# Substitutions in a minibinder against RsfS

The target was the ribosomal silencing factor RsfS from Thermoleophilaceae.

Target sequence: MTPRELPKATGAPARPEAPAGDAASPTSRGEQLAERIARIALEKKAEDVLILDLRSLVGFTDFFVLASGRSDRQARAVAEAVREQLKAAGVVPARVEGERDARWILLDYLDCVVHVFTPEAREYYRLEHLWAEAPVRRFD

Starting binder sequence: MVSDKELDEFLKEFEKIIEQGPEAVNDELFEIAAEFIKQLSIKNLKWMITKLTMMAVLNPDAYDFTKNVIKAAMKRVKELKKQQ

Co-folded model of the target and the binder:
């Protein structure tokens, strides 16, 4: 069965960051971690690097970080760089999935989840479309 | 209290069912998932939502069904946060 049609990204404009609802915590641990992961991915030449801010959807992980490698080898290299550099800072993922095929690698850091794709998987699955209402921050 | 292993086992069986195609998803499967959701902590629910997100895009014939299970899990998180 080939997927007939995945829901298109709705194209909803990125919402400006909402005013902090809790002035006591201006930058969350999850936000700092997601930003660091996005920067590591960019240093490894990942493409289409995004942070989805899921906090407004209350009740699940705070951030998804999405990135693409140009190949399964680069996708694996991006995921490895994230794991190695965060491990050097004492941060390890609670769960890792998909590293063998490297079409879609998941690293669960609890406060954020990293998804690294090949370009074919990124375009085919369009994971961010499921969460089209979440604020998106793009990294170039 | 549902363990990480029990949650992963539930999700693995759930995925097997939705992979069978649209005829395998029905109101009875939804009710089973909804009852299981009632037993989950917020931490469990966060992981469940992450995995269901993957399953929804991996199994497009069950996309709407899986999205409804995600919505039930999100509703449960909101209920549990109100009890704080």
């Amino acid at each position: 069965m080939t997927p007939r049609e995945l829901p298109k990204a709705t194209g909803a404009p990125a919402r400006p960051e909402a005013p902090a609802g809790d002035a006591a915590s201006p930058t969350s641990r999850g936000e700092q971690l997601a930003e660091r992961i996005a920067r590591i991915a960019l240093e490894k030449k990942a493409e289409d690097v995004l942070i989805l801010d899921l906090r407004s959807l209350v009740g699940f992980t705070d951030f998804f970080v999405l990135a693409s490698g140009r190949s399964d080898r680069q996708a694996r290299a991006v995921a490895e760089a994230v794991r190695e550099q965060l491990k050097a800072a004492g941060v390890v993922p609670a769960r890792v999935e998909g590293e063998r095929d490297a079409r879609w690698i998941l690293l669960d850091y609890l406060d954020c989840v990293v998804h690294v794709f090949t370009p074919e998987a990124r375009e085919y699955y369009r994971l961010e479309h499921l969460w089209a209402e979440a604020p998106v921050r793009r990294f170039d | 209290m549902v363990s990480d292993k029990e949650l992963d086992e539930f999700l693995k069986e759930f995925e097997k069912i939705i992979e069978q195609g649209p005829e395998a998803v029905n109101d009875e499967l939804f009710e089973i998932a909804a009852e299981f959701i009632k037993q989950l902590s917020i931490k469990n629910l966060k992981w469940m939502i992450t995995k269901l997100t993957m399953m929804a895009v991996l199994n497009p014939d069950a996309y709407d069904f899986t999205k409804n299970v995600i919505k039930a899990a999100m509703k449960r998180v909101k209920e549990l946060k109100k009890q704080q």

All structures and effects on binding described here were computed, not measured.

## D4V and L58F

For the D4V/L58F variant, predicted affinity fell relative to the starting design. Binder D4, on helix 1, had formed a salt bridge with target R95, which valine cannot do. L58, on helix 3, had rested against target W104 and Y125. The variant could not be placed reliably on the target, so its own contacts were unknown. The starting design remained the current lead.

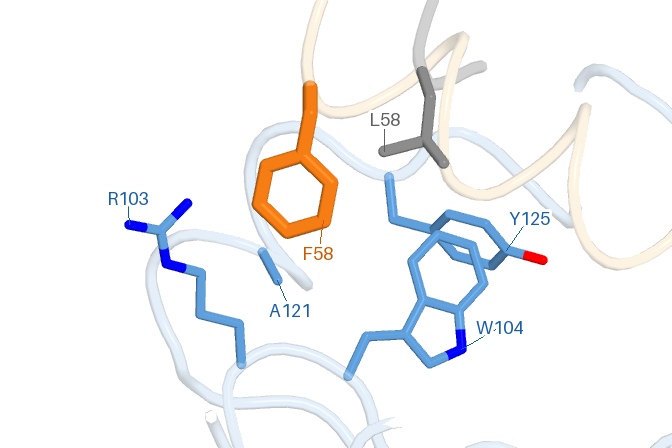
L58F near target W104 and Y125, with the old side chain in gray, the new one in orange and target residues in blue. Dashes in these pictures mark polar contacts in a single prediction; only those that persist from model to model count as bonds in the text.

## L58F and V77I

The L58F/V77I variant lost predicted affinity, and its binding mode was uncertain. Binder V77, on helix 4, had only grazed target V58 and G59. Two setbacks sharing L58F suggested that a rigid ring fitted poorly beside target W104 and Y125, although it was never tested alone.

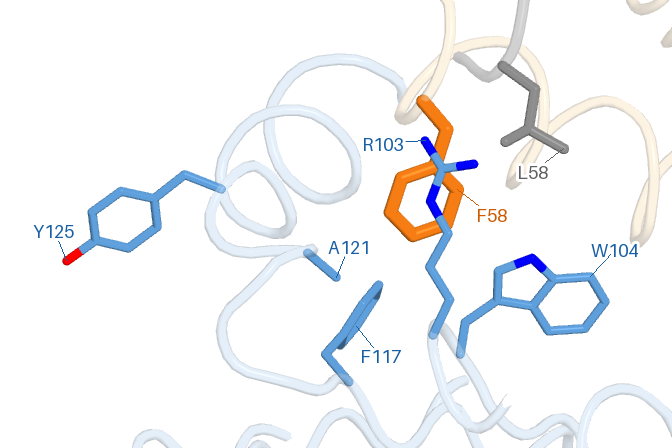
L58F with target R103, W104, F117 and Y125.

## K43R and K46Y

The modelled effect of K43R with K46Y was unfavorable for binding. On helix 3, binder K43 had brushed target L110, while K46 had lain against target F60. Arginine preserved one positive charge and tyrosine removed the other, but without a dependable model of the complex the cause stayed open.

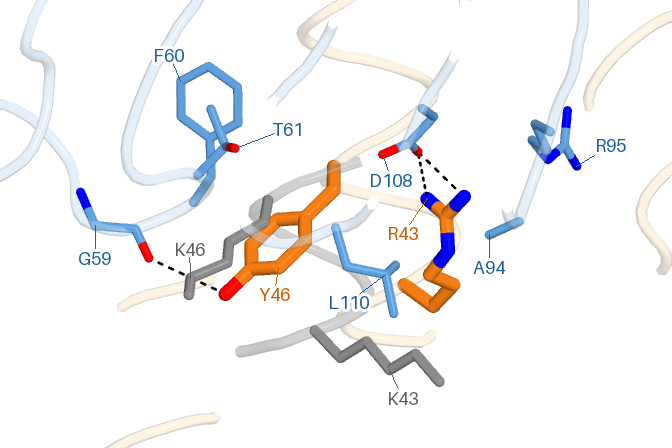
K46Y and K43R near target F60, T61, R95 and L110.

## K67R and V77Q

With K67R and V77Q, expected affinity dropped below that of the current lead. On helix 4, binder K67 had leaned on target L130, and V77 had sat at the margin of target V58 and G59. Both new side chains were larger and might have been harder to accommodate, but no trustworthy placement emerged to show this.

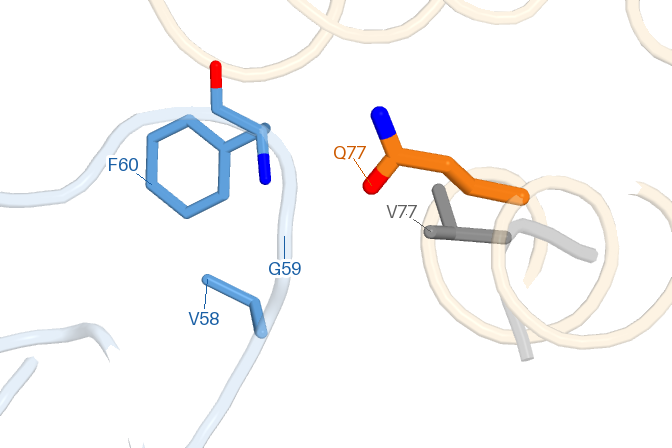
V77Q beside target V58, G59 and F60.

## K43R and K81R

The K43R/K81R variant roughly kept its predicted affinity and was not carried forward. Binder K81, late in helix 4, had skimmed target G59; arginine there lay against target T61 and hydrogen-bonded to it. Binder R43, however, came close to the like charge of target R95. A gain and a penalty may have cancelled. The result also made K46Y the likelier liability in the earlier K43R/K46Y pair.

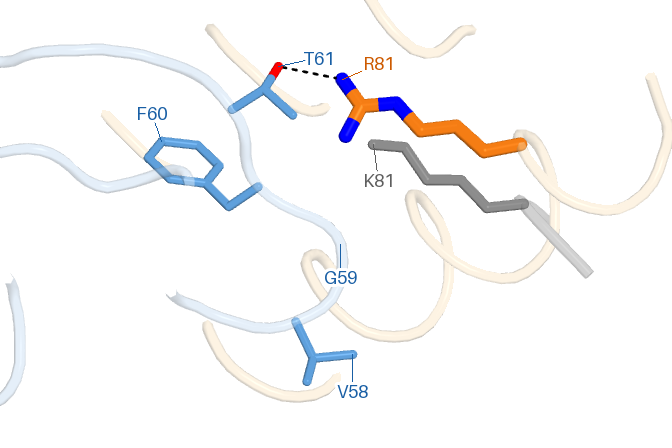
K81R alongside target G59, F60 and T61.

## L58Q and Y63K

Together, L58Q and Y63K were strongly favorable for predicted binding, and this variant became the current lead. Binder Q58 retained leucine's contacts with target W104 and Y125, and K63, on helix 4, retained tyrosine's contact with target L130. Nearby, binder V57 gained contact with target L130, while T53 lost target L127.

Glutamine and lysine can lay their methylene groups against a hydrophobic surface while leaving their polar tips in water, which may have suited these positions. The modest contact changes did not explain so large a gain, and neither substitution could be credited alone.

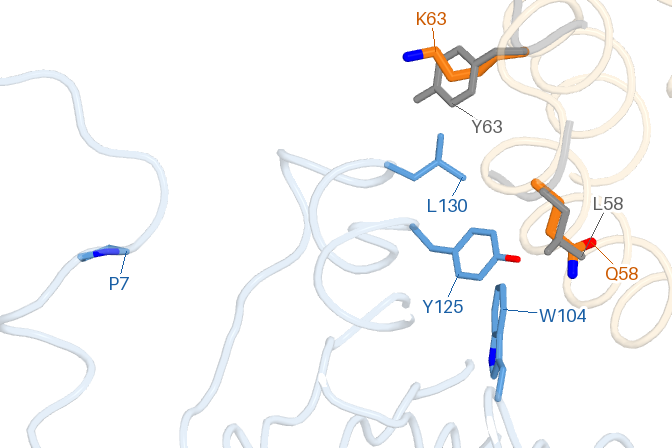
L58Q and Y63K with target W104, Y125 and L130.

## T50V and A56N

For T50V with A56N, computed affinity fell far below that of the current lead. On helix 3, binder T50 had contacted target V113, and valine added target L106. However, binder A56 had fitted against target L130, which asparagine hardly reached, and binder K63 lost that leucine too. Weaker coverage of L130 was a plausible cost, since a polar amide suits a hydrophobic neighbor poorly.

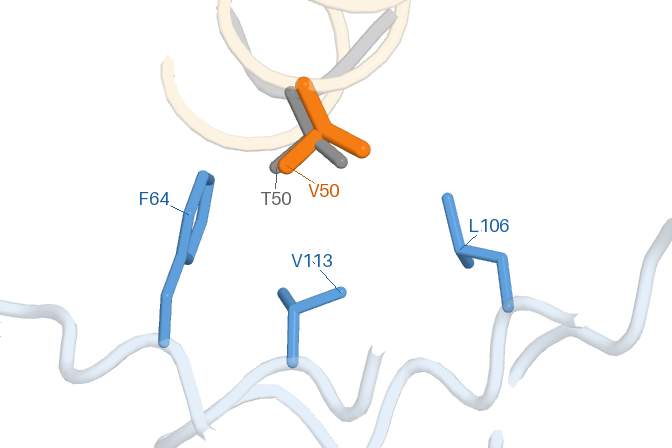
T50V among target F64, L106 and V113.

## K46L and K81I

The K46L/K81I variant lost much of its predicted affinity and had no reliable bound arrangement. In the current lead, binder K46 lightly touched target T61, and K81 hydrogen-bonded to the backbone of target G59. Leucine and isoleucine carry neither a charge nor a side-chain donor, so they were probably poor partners for this target loop.

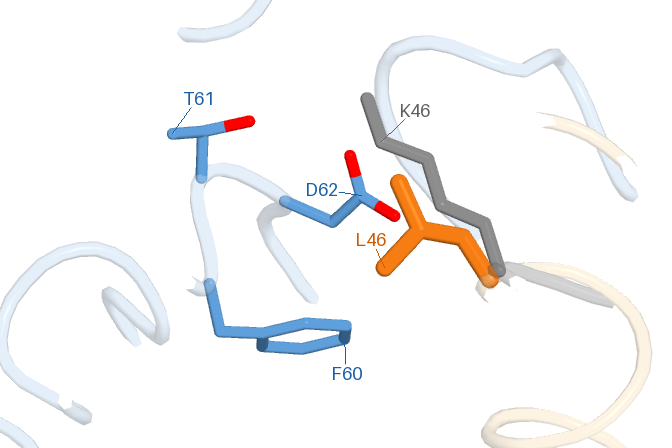
K46L near target F60, T61 and D62, with the variant laid onto the earlier design's pose.

## T53W and K67L

The computed effect of T53W with K67L was strongly unfavorable. Binder T53, on helix 3, had nestled against target L130 and W131, and K67 had also contacted target L130. Tryptophan may have been too bulky for the space threonine occupied, though the complex was too uncertain to show a clash or exclude a cost from K67L.

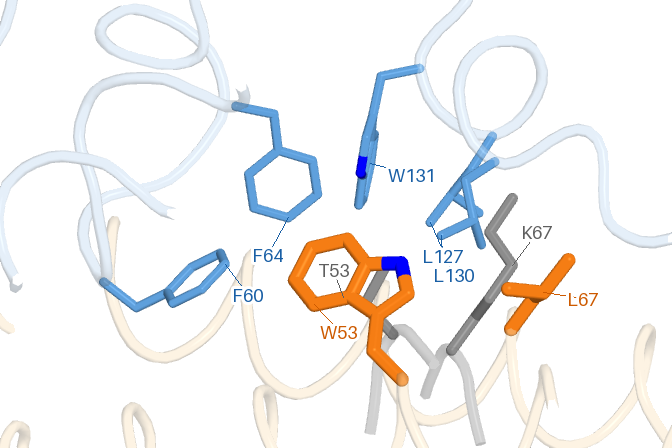
T53W and K67L around target F64, L127, L130 and W131.

## V57A and K78R

Predicted affinity declined for the V57A/K78R variant. Binder V57, on helix 3, had filled a hydrophobic patch formed by target W104, Y125, L127 and L130. Alanine lost L130 and made only faint contact with the others, probably leaving the patch underfilled. On helix 4, K78R also loosened a contact with target V58.

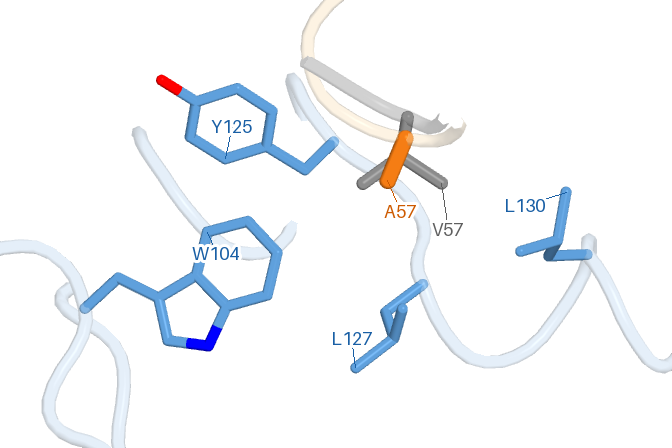
V57A facing target W104, Y125, L127 and L130.

## K51N and T53Y

The K51N/T53Y variant suffered a large loss of predicted affinity and could not be positioned with confidence. Binder K51, on helix 3, had lain along target E97 and formed a salt bridge with it, which neutral asparagine cannot replace. Tyrosine again put a large ring where binder T53 had met target L130 and W131. Either change could have been responsible.

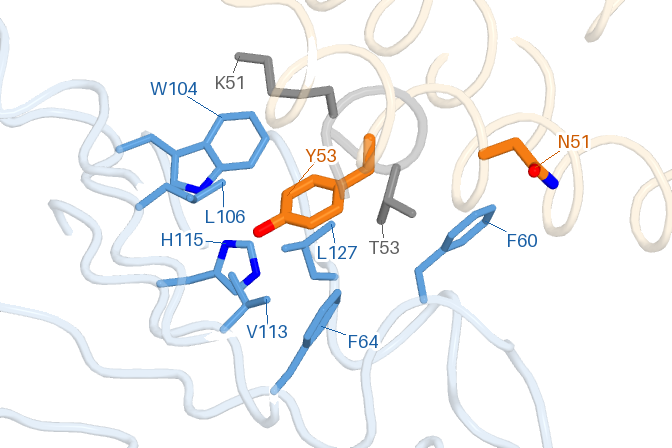
T53Y and K51N near target F60, F64, W104 and L127.

## T50I and V57I

Combining T50I and V57I was highly unfavorable for modelled binding. Binder I50 kept target V113 and added F60 and L106, while I57 touched the same target residues as valine had. The contacts did not explain the loss. Extra bulk may have strained the fit, and both variants that made position 50 more hydrophobic had now fared badly.

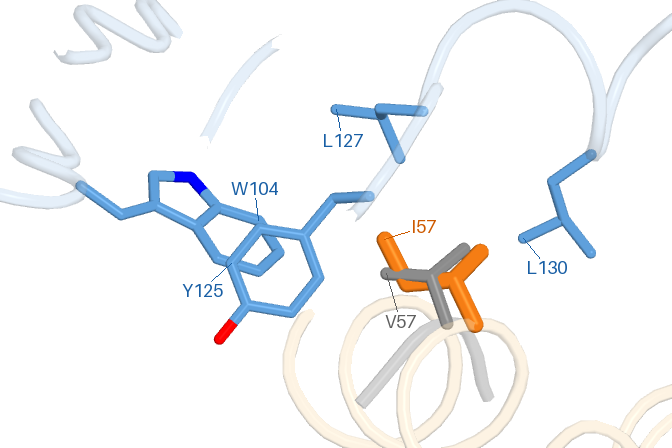
V57I against target W104, Y125, L127 and L130.

## D8E and I70M

For the D8E/I70M variant, expected affinity dropped sharply. On helix 1, binder E8 preserved aspartate's salt bridge with target R95, but the longer side chain also approached the negative charge of target E97. On helix 4, M70 contacted target W131 as isoleucine had, while binder K81 lost its hydrogen bond to the backbone of target G59. Charge repulsion and methionine's greater flexibility were both possible costs.

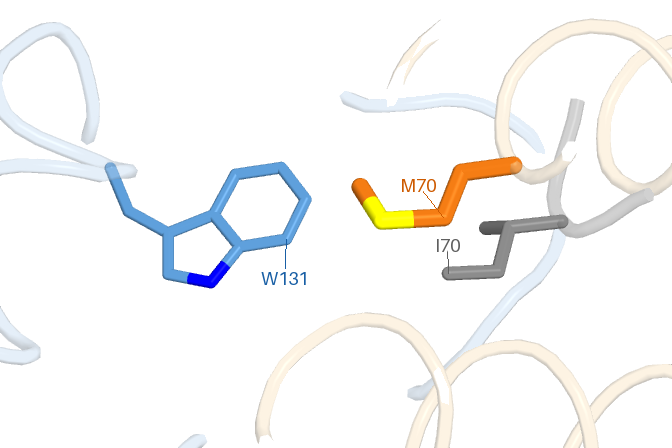
I70M next to target W131.

## K43Q and M54K

The K43Q/M54K variant lost affinity in the prediction. Binder M54, on helix 3, had spanned target W104 and L106; lysine kept only W104 and brought a charge to a hydrophobic surface, a likely penalty. Binder Q58 also lost target W104, and M74 lost target F60. Closer contacts from binder Q43 to target L110, T50 to L106 and V77 to F60 apparently did not compensate.

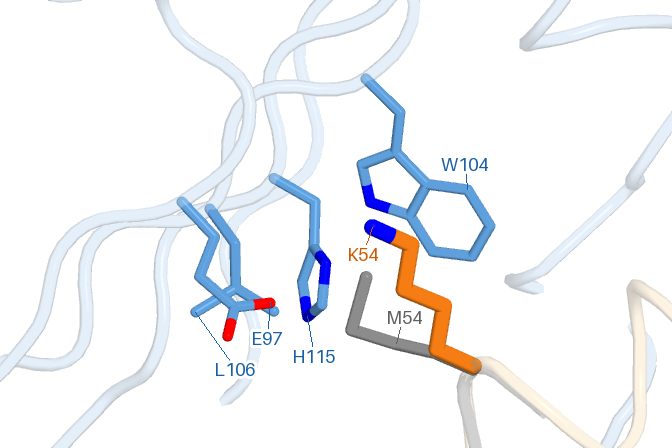
M54K with target E97, W104, L106 and H115.

## M54I and V57A

The predicted effect of M54I with V57A was unfavorable. Binder I54 kept target W104 but exchanged L106 for H115, and A57 held only target L127. Contacts from binder K51 to target E97, Q58 to W104 and K67 to L130 loosened, while binder D8 neared the like charge of target E97. Both replacements at position 54 had lost target L106, suggesting that methionine's long, uncharged chain fitted best, though V57A could also have caused this decline.

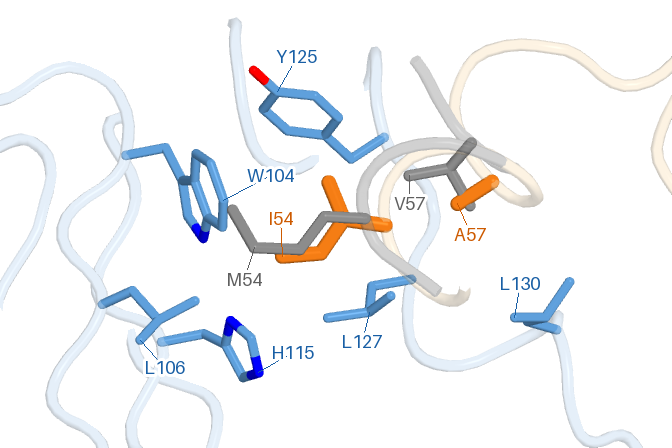
V57A and M54I near target W104, L106, H115 and L127.

## K46Y and K63L

With K46Y and K63L, computed affinity fell steeply. Binder K46 had only brushed target T61, whereas tyrosine lay against target G59 and F60 and hydrogen-bonded to the F60 backbone. Binder L63 largely lost lysine's contact with target L130. Every variant replacing K46 had fared worse, suggesting that its charge mattered more than added contact, although weaker coverage of L130 may also have contributed.

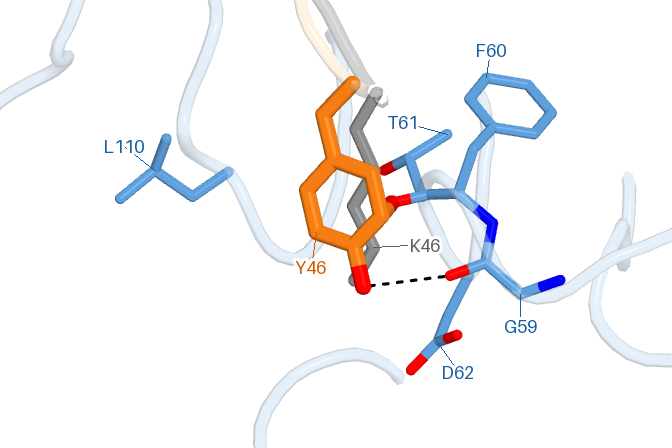
K46Y beside target G59, F60, T61 and D62.

## T53S and M74A

The T53S/M74A variant gained predicted affinity and became the current lead. Binder S53 contacted target F64 in place of threonine's L130 and W131. On helix 4, A74 met target V58 in place of methionine's F60 and W131. Binder K51 lay less closely along target E97 but kept its salt bridge, and K81 lost its hydrogen bond to target G59.

Smaller side chains may have let the helices seat better, consistent with the losses seen with large rings at position 53. The two contributions could not be separated.

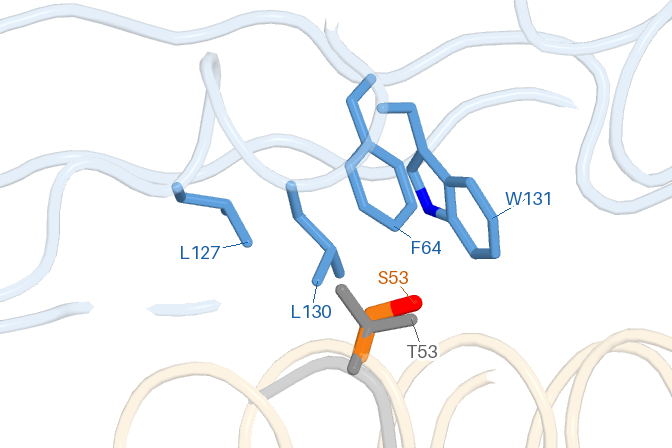
T53S among target F64, L127, L130 and W131.

## The final design

The best design overall carried T53S, L58Q, Y63K and M74A. Its predicted binding was far better than that of the starting design, and its interface was modelled with confidence.

Final binder sequence: MVSDKELDEFLKEFEKIIEQGPEAVNDELFEIAAEFIKQLSIKNLKWMITKLSMMAVQNPDAKDFTKNVIKAAAKRVKELKKQQ

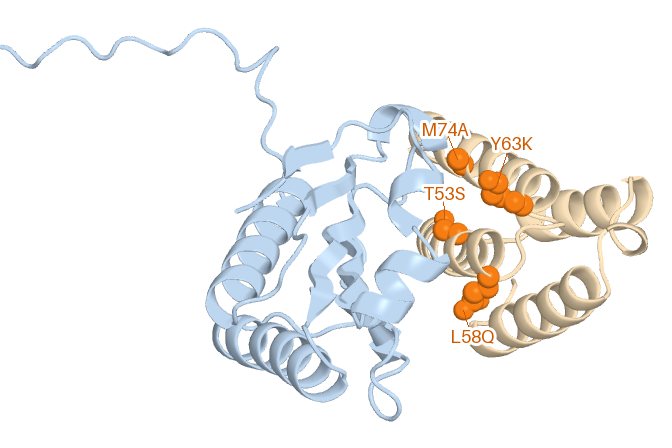
The whole final complex, with the target in pale blue, the binder in pale orange and side chains that differ from the start as orange spheres.

## What the target wants from a binder

The predictions favored a closely fitted hydrophobic center on binder helix 3: methionine at 54 over target W104 and L106, and valine at 57 against W104, Y125, L127 and L130. Binder W47, never varied, covered target R95, E97, L106 and D108, and I70 on helix 4 met target W131. Small side chains were favored around this center, with binder T50 at target V113, S53 at F64, A56 at L130 and A74 at V58.

Toward the edges, the predictions favored flexible polar side chains, with binder Q58 beside target W104 and Y125, and K63 and K67 along target L130. Complementary charges completed the modelled interface: binder D8 paired with target R95, K51 with E97, and K46 with D62 and D111.

Changes to avoid, by these predictions, were aromatic rings at binder positions 53 and 58, more hydrophobic residues at 50, resizing V57, replacing M54, and removing the charges at 46 and 51. Because substitutions always came in pairs, each preference remained an inference. Added contact alone was a poor guide to predicted affinity.